Interviewer: The target is a GNAT family N-acetyltransferase from Bacteroidales: MIRDLQEKDIPRILDIWLDSNLEAHHFISDGFWFKNLPFVETTLPQSEVYVCLFHDSIVGFIGLSDDFIEGLFVASEYRSQGIGKQLLDYVKQEHHTLKLNVYIKNMRAVDFYKRNGFHINTNFIDEQTGENNHEMIWSKRQVL

The starting binder is a nanobody: EVQLVESGGGLVQAGGSLRLSCVASGIILGDYTHAWYRQPPGNERDWVATIMASGPYYADSVKGRFTVSRDNAKNTLYLQMNSLEPEDTATYYCWDKDNRIWGQGTLVTVSS

Here is the predicted structure of the unmutated complex.
Amino acid sequence: MIRDLQEKDIPRILDIWLDSNLEAHHFISDGFWFKNLPFVETTLPQSEVYVCLFHDSIVGFIGLSDDFIEGLFVASEYRSQGIGKQLLDYVKQEHHTLKLNVYIKNMRAVDFYKRNGFHINTNFIDEQTGENNHEMIWSKRQVL
Amino acid sequence: EVQLVESGGGLVQAGGSLRLSCVASGIILGDYTHAWYRQPPGNERDWVATIMASGPYYADSVKGRFTVSRDNAKNTLYLQMNSLEPEDTATYYCWDKDNRIWGQGTLVTVSS
């Protein structure tokens, strides 16, 4: 089941956010993620955020600002069960275009987005980390 | 009412030591995630140390000099700061992740 974020969800969402970033981005200092953790906590309630539940537990979430996906995260024990795709498909219903940034070294995430209809638009260096990123884009197909 | 109150800040010469305390009321610290952040004068808040069930984590700039710990009998989070440098001058805040609250801060000034 997918629903809007509630204030009570925020502690669990932060656990998923931190664990996912530390695991997927070992090429970035842990300090970067710990430094940003309180900012993410204050920003989530002000953003478009949806959570995925399994047996009344939050197992993933997606956060957006307009058409930009700020992040898509699935708890490690629930990965490869289609939860990421479910969250993407949910937001695709109400968006004509979606954009995101992904670190090139995060090959699993790059492959995931390609399989889900995103393509690489441009590359850039994230100034805060010095790491190379893809900007990736998805657009809803028009029915002729 | 849930509160975090920091204490133990002050003026210290470079090379000195201080122990900061953060006393919690209205909640129990337990083994939940708690952290120390600091805000140097005129700068953004920086991460110092986090203690969670999996263990303590430290910013590179404080590793080997600072130790975060927790005493649940006293419901208190500690930051032991050794070998202090002028760059450690800041207001230090404790943070409770799950209750989403900050302390009011305690000022540490390290003179050269």

Where do they meet?

Designer: On a mostly helical patch of the target, where hydrophobic Leu18, Phe34, Leu37 and Pro38 lie alongside acidic Glu7, Asp15, Asp19 and Glu41. Numbering is sequential along each chain. All structures and binding changes here are computed, not measured.

Interviewer: Up, down or flat: binding after the nanobody swaps p.Thr50Tyr + p.Tyr57Trp + p.Lys97Asp + p.Asp98Asn?

Designer: Far down, in the prediction, with no reliable placement on the target. Lys97 in CDR3 originally forms a salt bridge with target Asp15, so aspartate there may be repelled, though no swap is isolated.

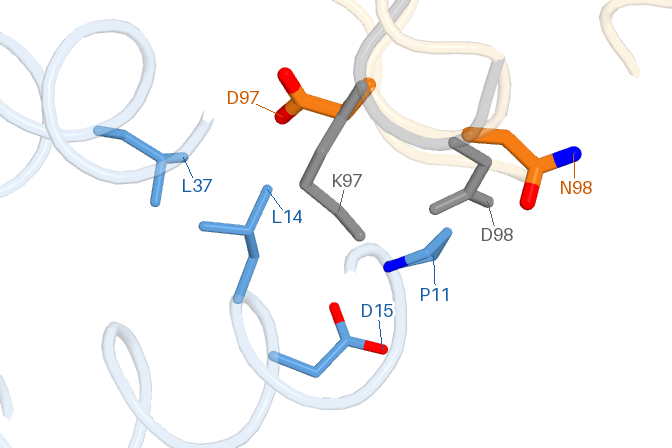
Swaps p.Lys97Asp + p.Asp98Asn overlaid on the earlier pose near target Pro11 and Asp15, with old side chains gray, new ones orange and target residues blue. Each close-up shows one of several predicted models, with close polar atoms joined by dashes; the discussion ignores those that don't recur across predictions.

Interviewer: Does p.Thr50Tyr + p.Tyr57Arg + p.Lys97Ile + p.Asp98Thr make the binder less sticky?

Designer: No, it is predicted to be about equally sticky. In CDR2, Tyr50 reaches beyond target Phe34 to Leu18 and Leu37, and Arg57 pairs with target Asp30. That may offset Ile97 losing the bridge to target Asp15. The starting design remains the current lead.

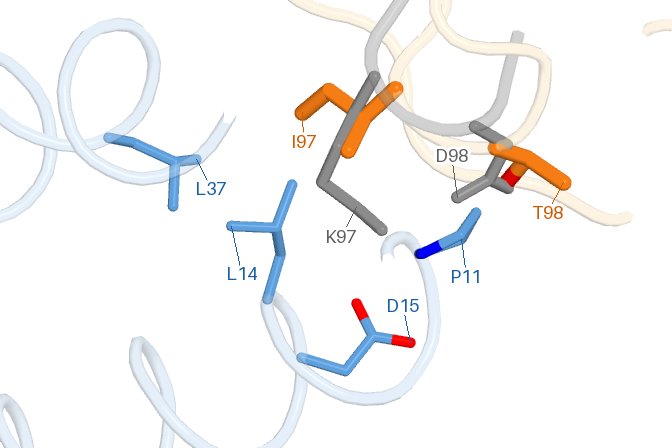
Swaps p.Lys97Ile + p.Asp98Thr near target Pro11, Leu14 and Asp15.

Interviewer: True or false: p.Asp98Asn alone weakens binding.

Designer: True, predicted binding is much weaker. Asp98 rests against target Pro11, near the like-charged Asp15. Removing its charge sounds helpful, but Asn98 keeps no lasting contact and the binder shifts.

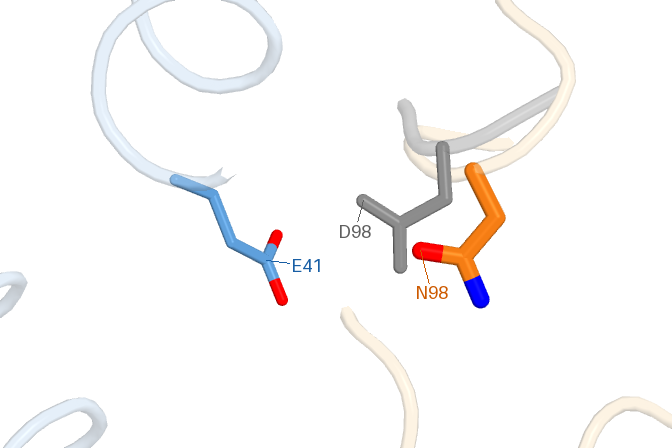
Swap p.Asp98Asn near target Glu41, with the old binder overlaid on the new pose.

Interviewer: Is p.Arg100Asn an upgrade or a downgrade?

Designer: A predicted upgrade, and it becomes the current lead. This CDR3 position trades salt bridges with target Glu7 and Glu41 for a backbone hydrogen bond to Glu41 and a hydrogen bond to Thr42. A short polar side chain apparently fits here.

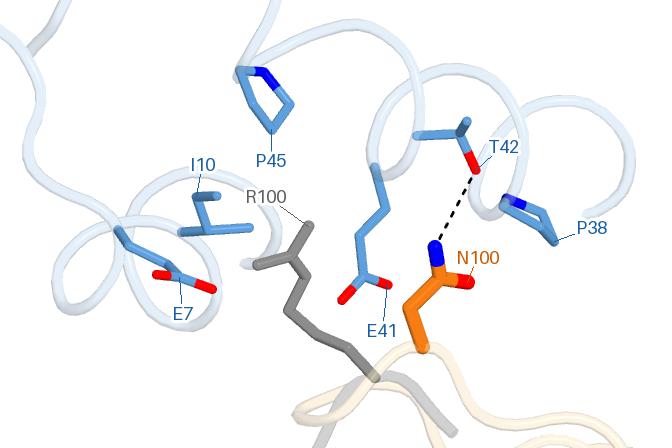
Swap p.Arg100Asn near target Glu7, Glu41 and Thr42.

Interviewer: Would p.Thr50Gly be worth keeping?

Designer: No, modelled binding declines sharply. Thr50 sits against target Phe34, and glycine has no side chain to cover that ring. The binder's Asn100 also loses its bond to target Thr42.

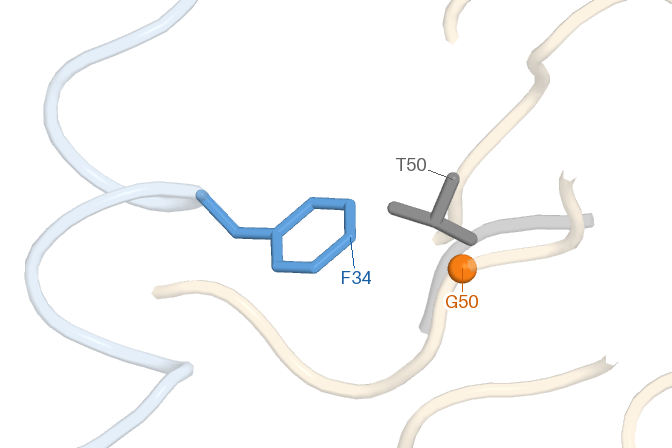
Swap p.Thr50Gly near target Phe34.

Interviewer: Up, down or flat after p.Asn99Tyr + p.Asn100Phe?

Designer: Down, as computed. Tyr99 finds no stable partner, while Phe100 exchanges hydrogen bonds for packing against target Ile10, Pro11 and Leu14. The added hydrophobic contact seems not to repay the loss.

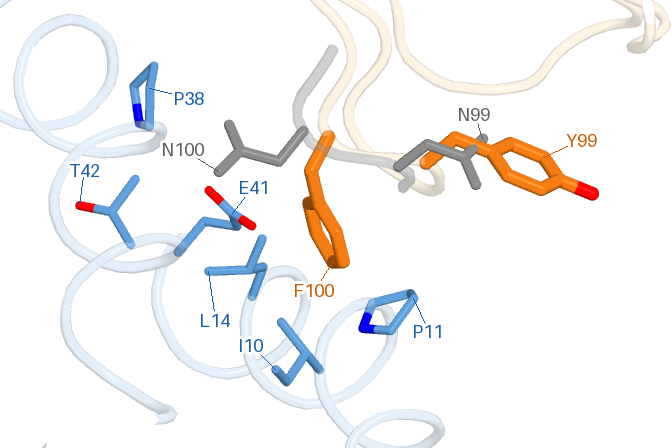
Swaps p.Asn99Tyr + p.Asn100Phe near target Ile10, Pro11 and Glu41.

Interviewer: With Asn100 in place, does p.Asp98Asn make the binder less sticky?

Designer: Yes, less sticky in the prediction. Asn98 only grazes target Pro11 and Glu41, so looser packing on Pro11 may again be the cost.

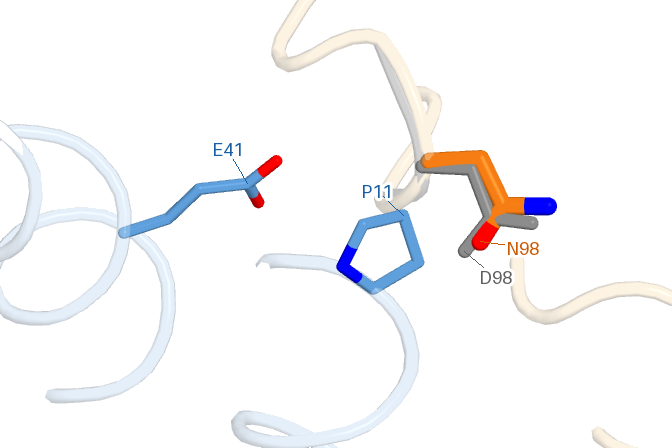
Swap p.Asp98Asn near target Pro11 and Glu41.

Interviewer: True or false: p.Ile28Thr + p.Met52Arg weakens binding.

Designer: False, predicted binding strengthens, and both swaps join the current lead. Arg52 in CDR2 keeps methionine's contact with target Leu18 and adds salt bridges to Asp15 and Asp19. That is the likelier cause, since position 28 in CDR1 has no consistent contact, but the swaps come together.

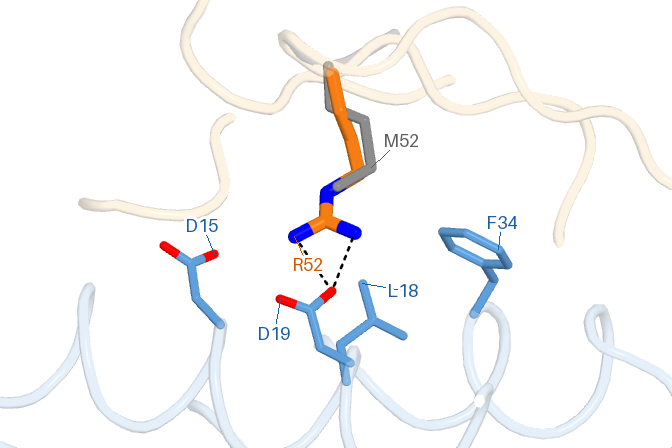
Swap p.Met52Arg near target Asp15, Leu18 and Asp19.

Interviewer: Is p.Arg52Glu + p.Tyr57His + p.Asp98Leu + p.Asn100Leu an upgrade or a downgrade?

Designer: A large predicted downgrade. Glu52 loses the bridges to target Asp15 and Asp19, which probably repel it. Leu100 gives up its position's hydrogen bonds and Leu98 merely brushes target Pro11, although His57 still meets target Phe34.

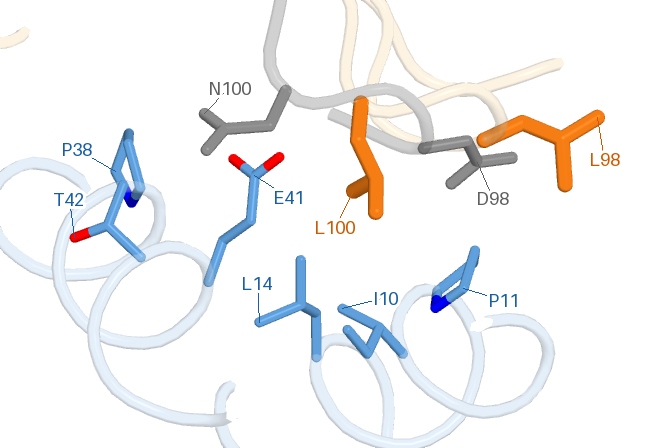
Swaps p.Asp98Leu + p.Asn100Leu near target Pro11, Glu41 and Thr42.

Interviewer: Would p.Asp98Tyr + p.Asn100Arg be worth adopting?

Designer: No, expected binding falls steeply. Tyr98 still touches target Pro11, and Arg100 trades its position's hydrogen bonds for salt bridges with target Glu7 and Glu41. The contacts don't explain so large a drop.

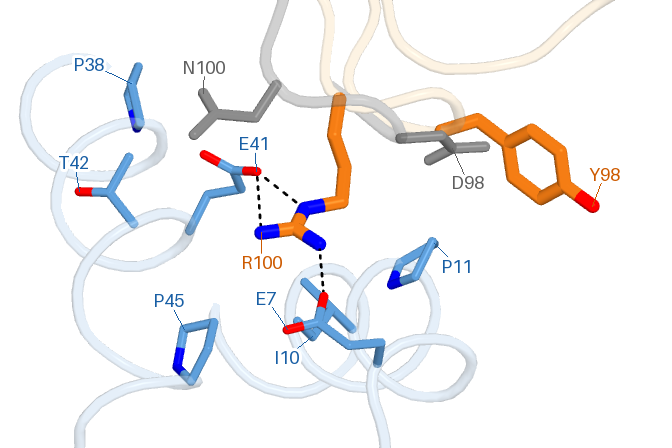
Swaps p.Asp98Tyr + p.Asn100Arg near target Glu7, Pro11 and Glu41.

Interviewer: Up, down or flat with p.Tyr32Asn + p.His34Leu + p.Ala53Pro + p.Asn100Arg?

Designer: Up, by prediction, making this the current lead. Arg100 regains its bridges to target Glu7 and Glu41. Binder positions 32, 34 and 53 have no lasting target contact, but might shape CDR1 and CDR2. Since asparagine beats arginine in the earlier single swap, Arg100 can't simply take the credit.

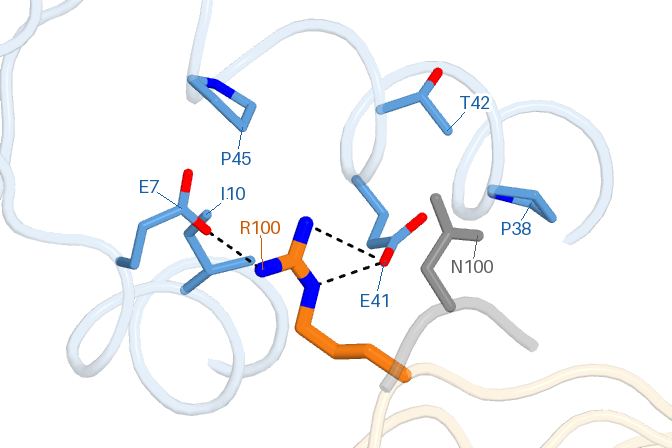
Swap p.Asn100Arg near target Glu7, Ile10 and Glu41.

Interviewer: Does p.Thr50Asn make the binder less sticky?

Designer: Yes, far less, as modelled. Asn50 still touches target Phe34 and adds a hydrogen bond to Asp30, but the binder moves. Its Arg52 loses target Asp15 and Asp19, and its Glu44 loses target Lys35, probably outweighing the gain.

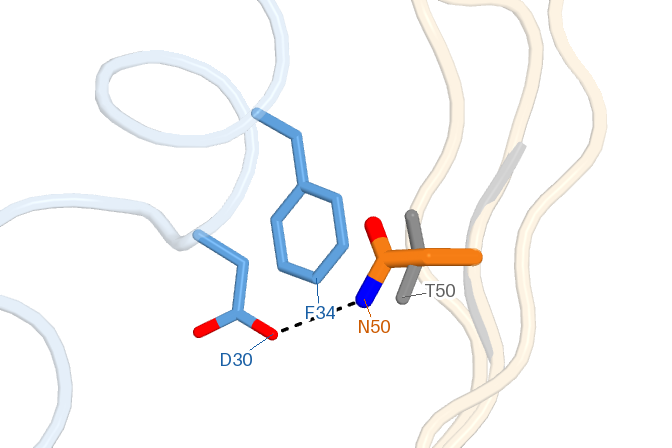
Swap p.Thr50Asn near target Asp30 and Phe34, with the old binder overlaid on the new pose.

Interviewer: True or false: p.Asn32Tyr + p.Arg52Leu + p.Lys97His + p.Asp98Arg weakens binding.

Designer: True, the predicted loss is large. Leu52 keeps contact with target Leu18, and His97 hydrogen-bonds to target Asp15, but neither retains a salt bridge. Lost charge pairing is a plausible cause.

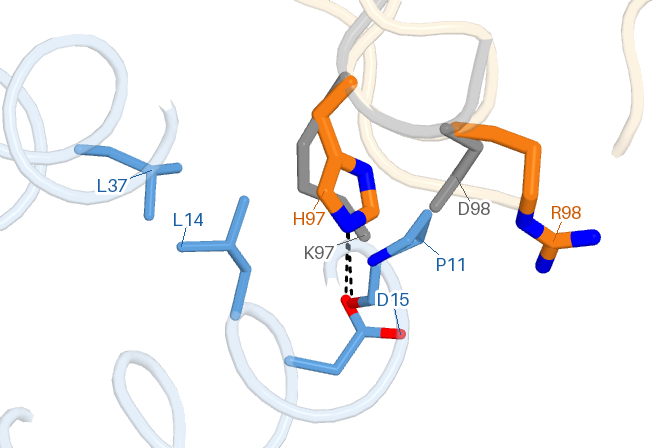
Swaps p.Lys97His + p.Asp98Arg near target Pro11, Leu14 and Asp15.

Interviewer: Upgrade or downgrade: p.Thr50Ser + p.Trp95Leu + p.Asp98Leu + p.Arg100Lys?

Designer: A severe predicted downgrade, with no trustworthy pose to read. In the current lead, Trp95 of CDR3 spans target Leu37, Pro38 and Glu41. Leucine may be too small for that, though any of these swaps could contribute.

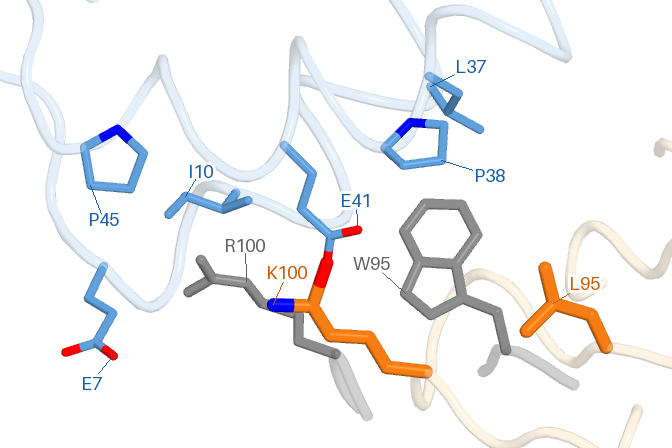
Swaps p.Trp95Leu + p.Arg100Lys near target Glu7, Leu37 and Glu41.

Interviewer: Would p.Thr28Ile + p.Asn32Tyr + p.Leu34His + p.Arg52Met be worth keeping?

Designer: No, computed binding declines greatly. Met52 touches target Phe34 instead of pairing with Asp15 and Asp19. The CDR1 reversions make no steady contact, so any effect of theirs is presumably indirect.

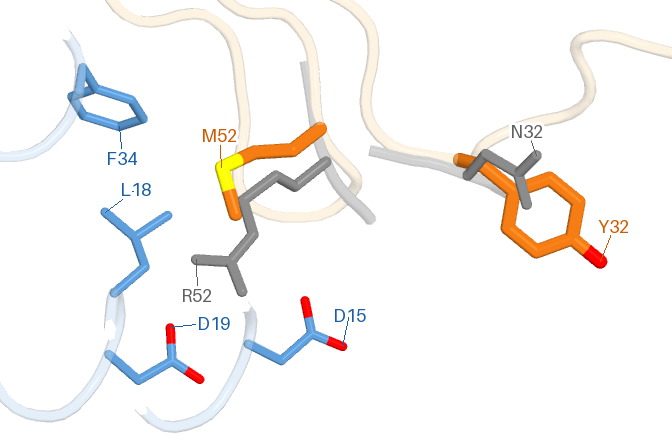
Swaps p.Asn32Tyr + p.Arg52Met with target Asp15, Asp19 and Phe34.

Interviewer: Up, down or flat after p.Asn32Tyr + p.Leu34His + p.Arg52Ile + p.Pro53Ala?

Designer: Down, in the model. Ile52 holds none of arginine's contacts with target Asp15, Leu18 and Asp19, and the other swapped positions stay disengaged. This again points to Arg52 without isolating it.

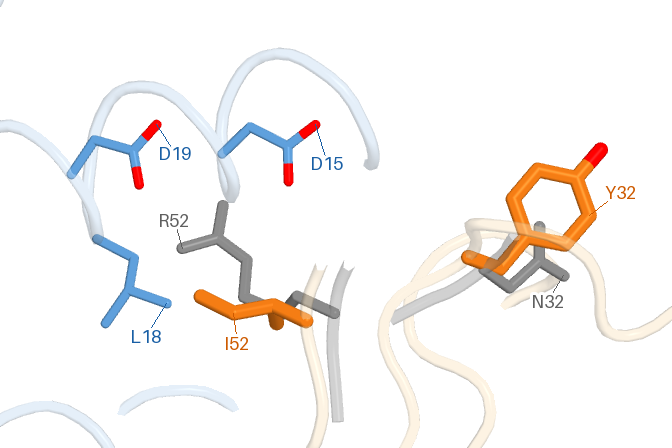
Swaps p.Asn32Tyr + p.Arg52Ile with target Asp15, Leu18 and Asp19.

Interviewer: Is the binder less sticky with p.Trp95Phe?

Designer: Yes, much less, by prediction. Phenylalanine only skims target Leu37 and loses Pro38 and Glu41. The binder shifts, and its Arg52 leaves target Asp15 and Asp19 for Asp30. Tryptophan's broad ring appears to hold the interface in register.

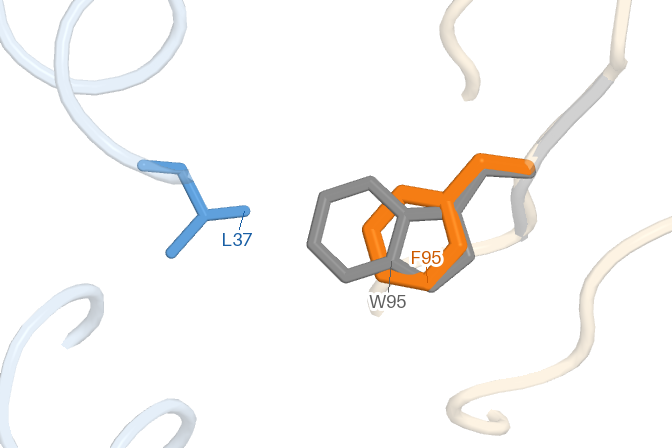
Swap p.Trp95Phe near target Leu37, with the old binder overlaid on the new pose.

Interviewer: True or false: p.Thr50Gly + p.Arg52Trp + p.Trp95Met + p.Arg100Lys weakens binding.

Designer: True, predicted binding is far weaker, and no dependable pose emerges. Losing the packing of Thr50 and Trp95 along with Arg52's charge probably removes too much support.

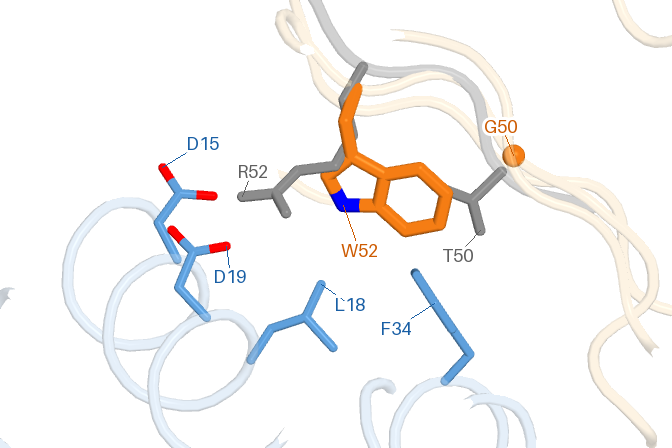
Swaps p.Thr50Gly + p.Arg52Trp overlaid on the earlier pose near target Asp15, Asp19 and Phe34.

Interviewer: Which design comes out best?

Designer: The one carrying p.Ile28Thr + p.Tyr32Asn + p.His34Leu + p.Met52Arg + p.Ala53Pro, with position 100 back at arginine. It has a confidently modelled interface and far better predicted binding than the start: EVQLVESGGGLVQAGGSLRLSCVASGITLGDNTLAWYRQPPGNERDWVATIRPSGPYYADSVKGRFTVSRDNAKNTLYLQMNSLEPEDTATYYCWDKDNRIWGQGTLVTVSS

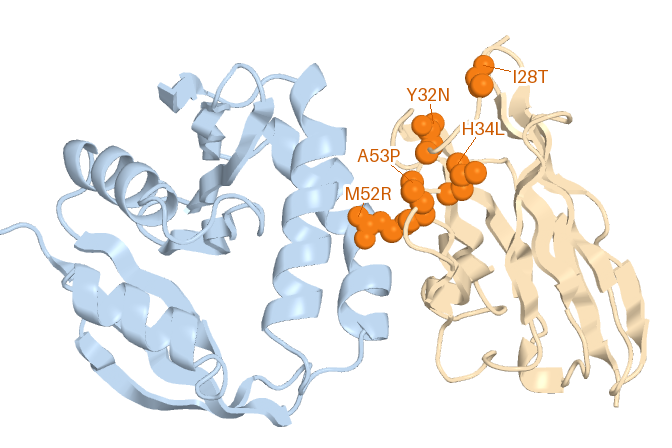
The whole final complex, with the target pale blue, the binder pale orange and side chains that differ from the start as orange spheres.

Interviewer: So what does this target want from a binder?

Designer: The predictions favor hydrophobic packing edged with complementary charges. On the binder, that means a broad Trp95 over target Leu37 and Pro38, with Thr50, Tyr57 and framework Trp47 around target Phe34. Framework Tyr37 and Trp102 cover target Pro38, while binder Glu44 and Asp46 pair with target Lys35.

They also favor a long, positive Arg52 facing target Asp15 and Asp19, supported by the binder's Lys97. Position 100 suits a polar partner for target Glu41, either asparagine or arginine depending on the other swaps. Binder Asp98 is worth retaining despite its charge, though it and Lys97 are replaced without net cost in one combination.

The predictions argue against shrinking Trp95, putting glycine or asparagine at 50, putting asparagine at 98, or removing the positive charge at 52. A new local contact can be a poor bargain if the binder shifts away from its other partners.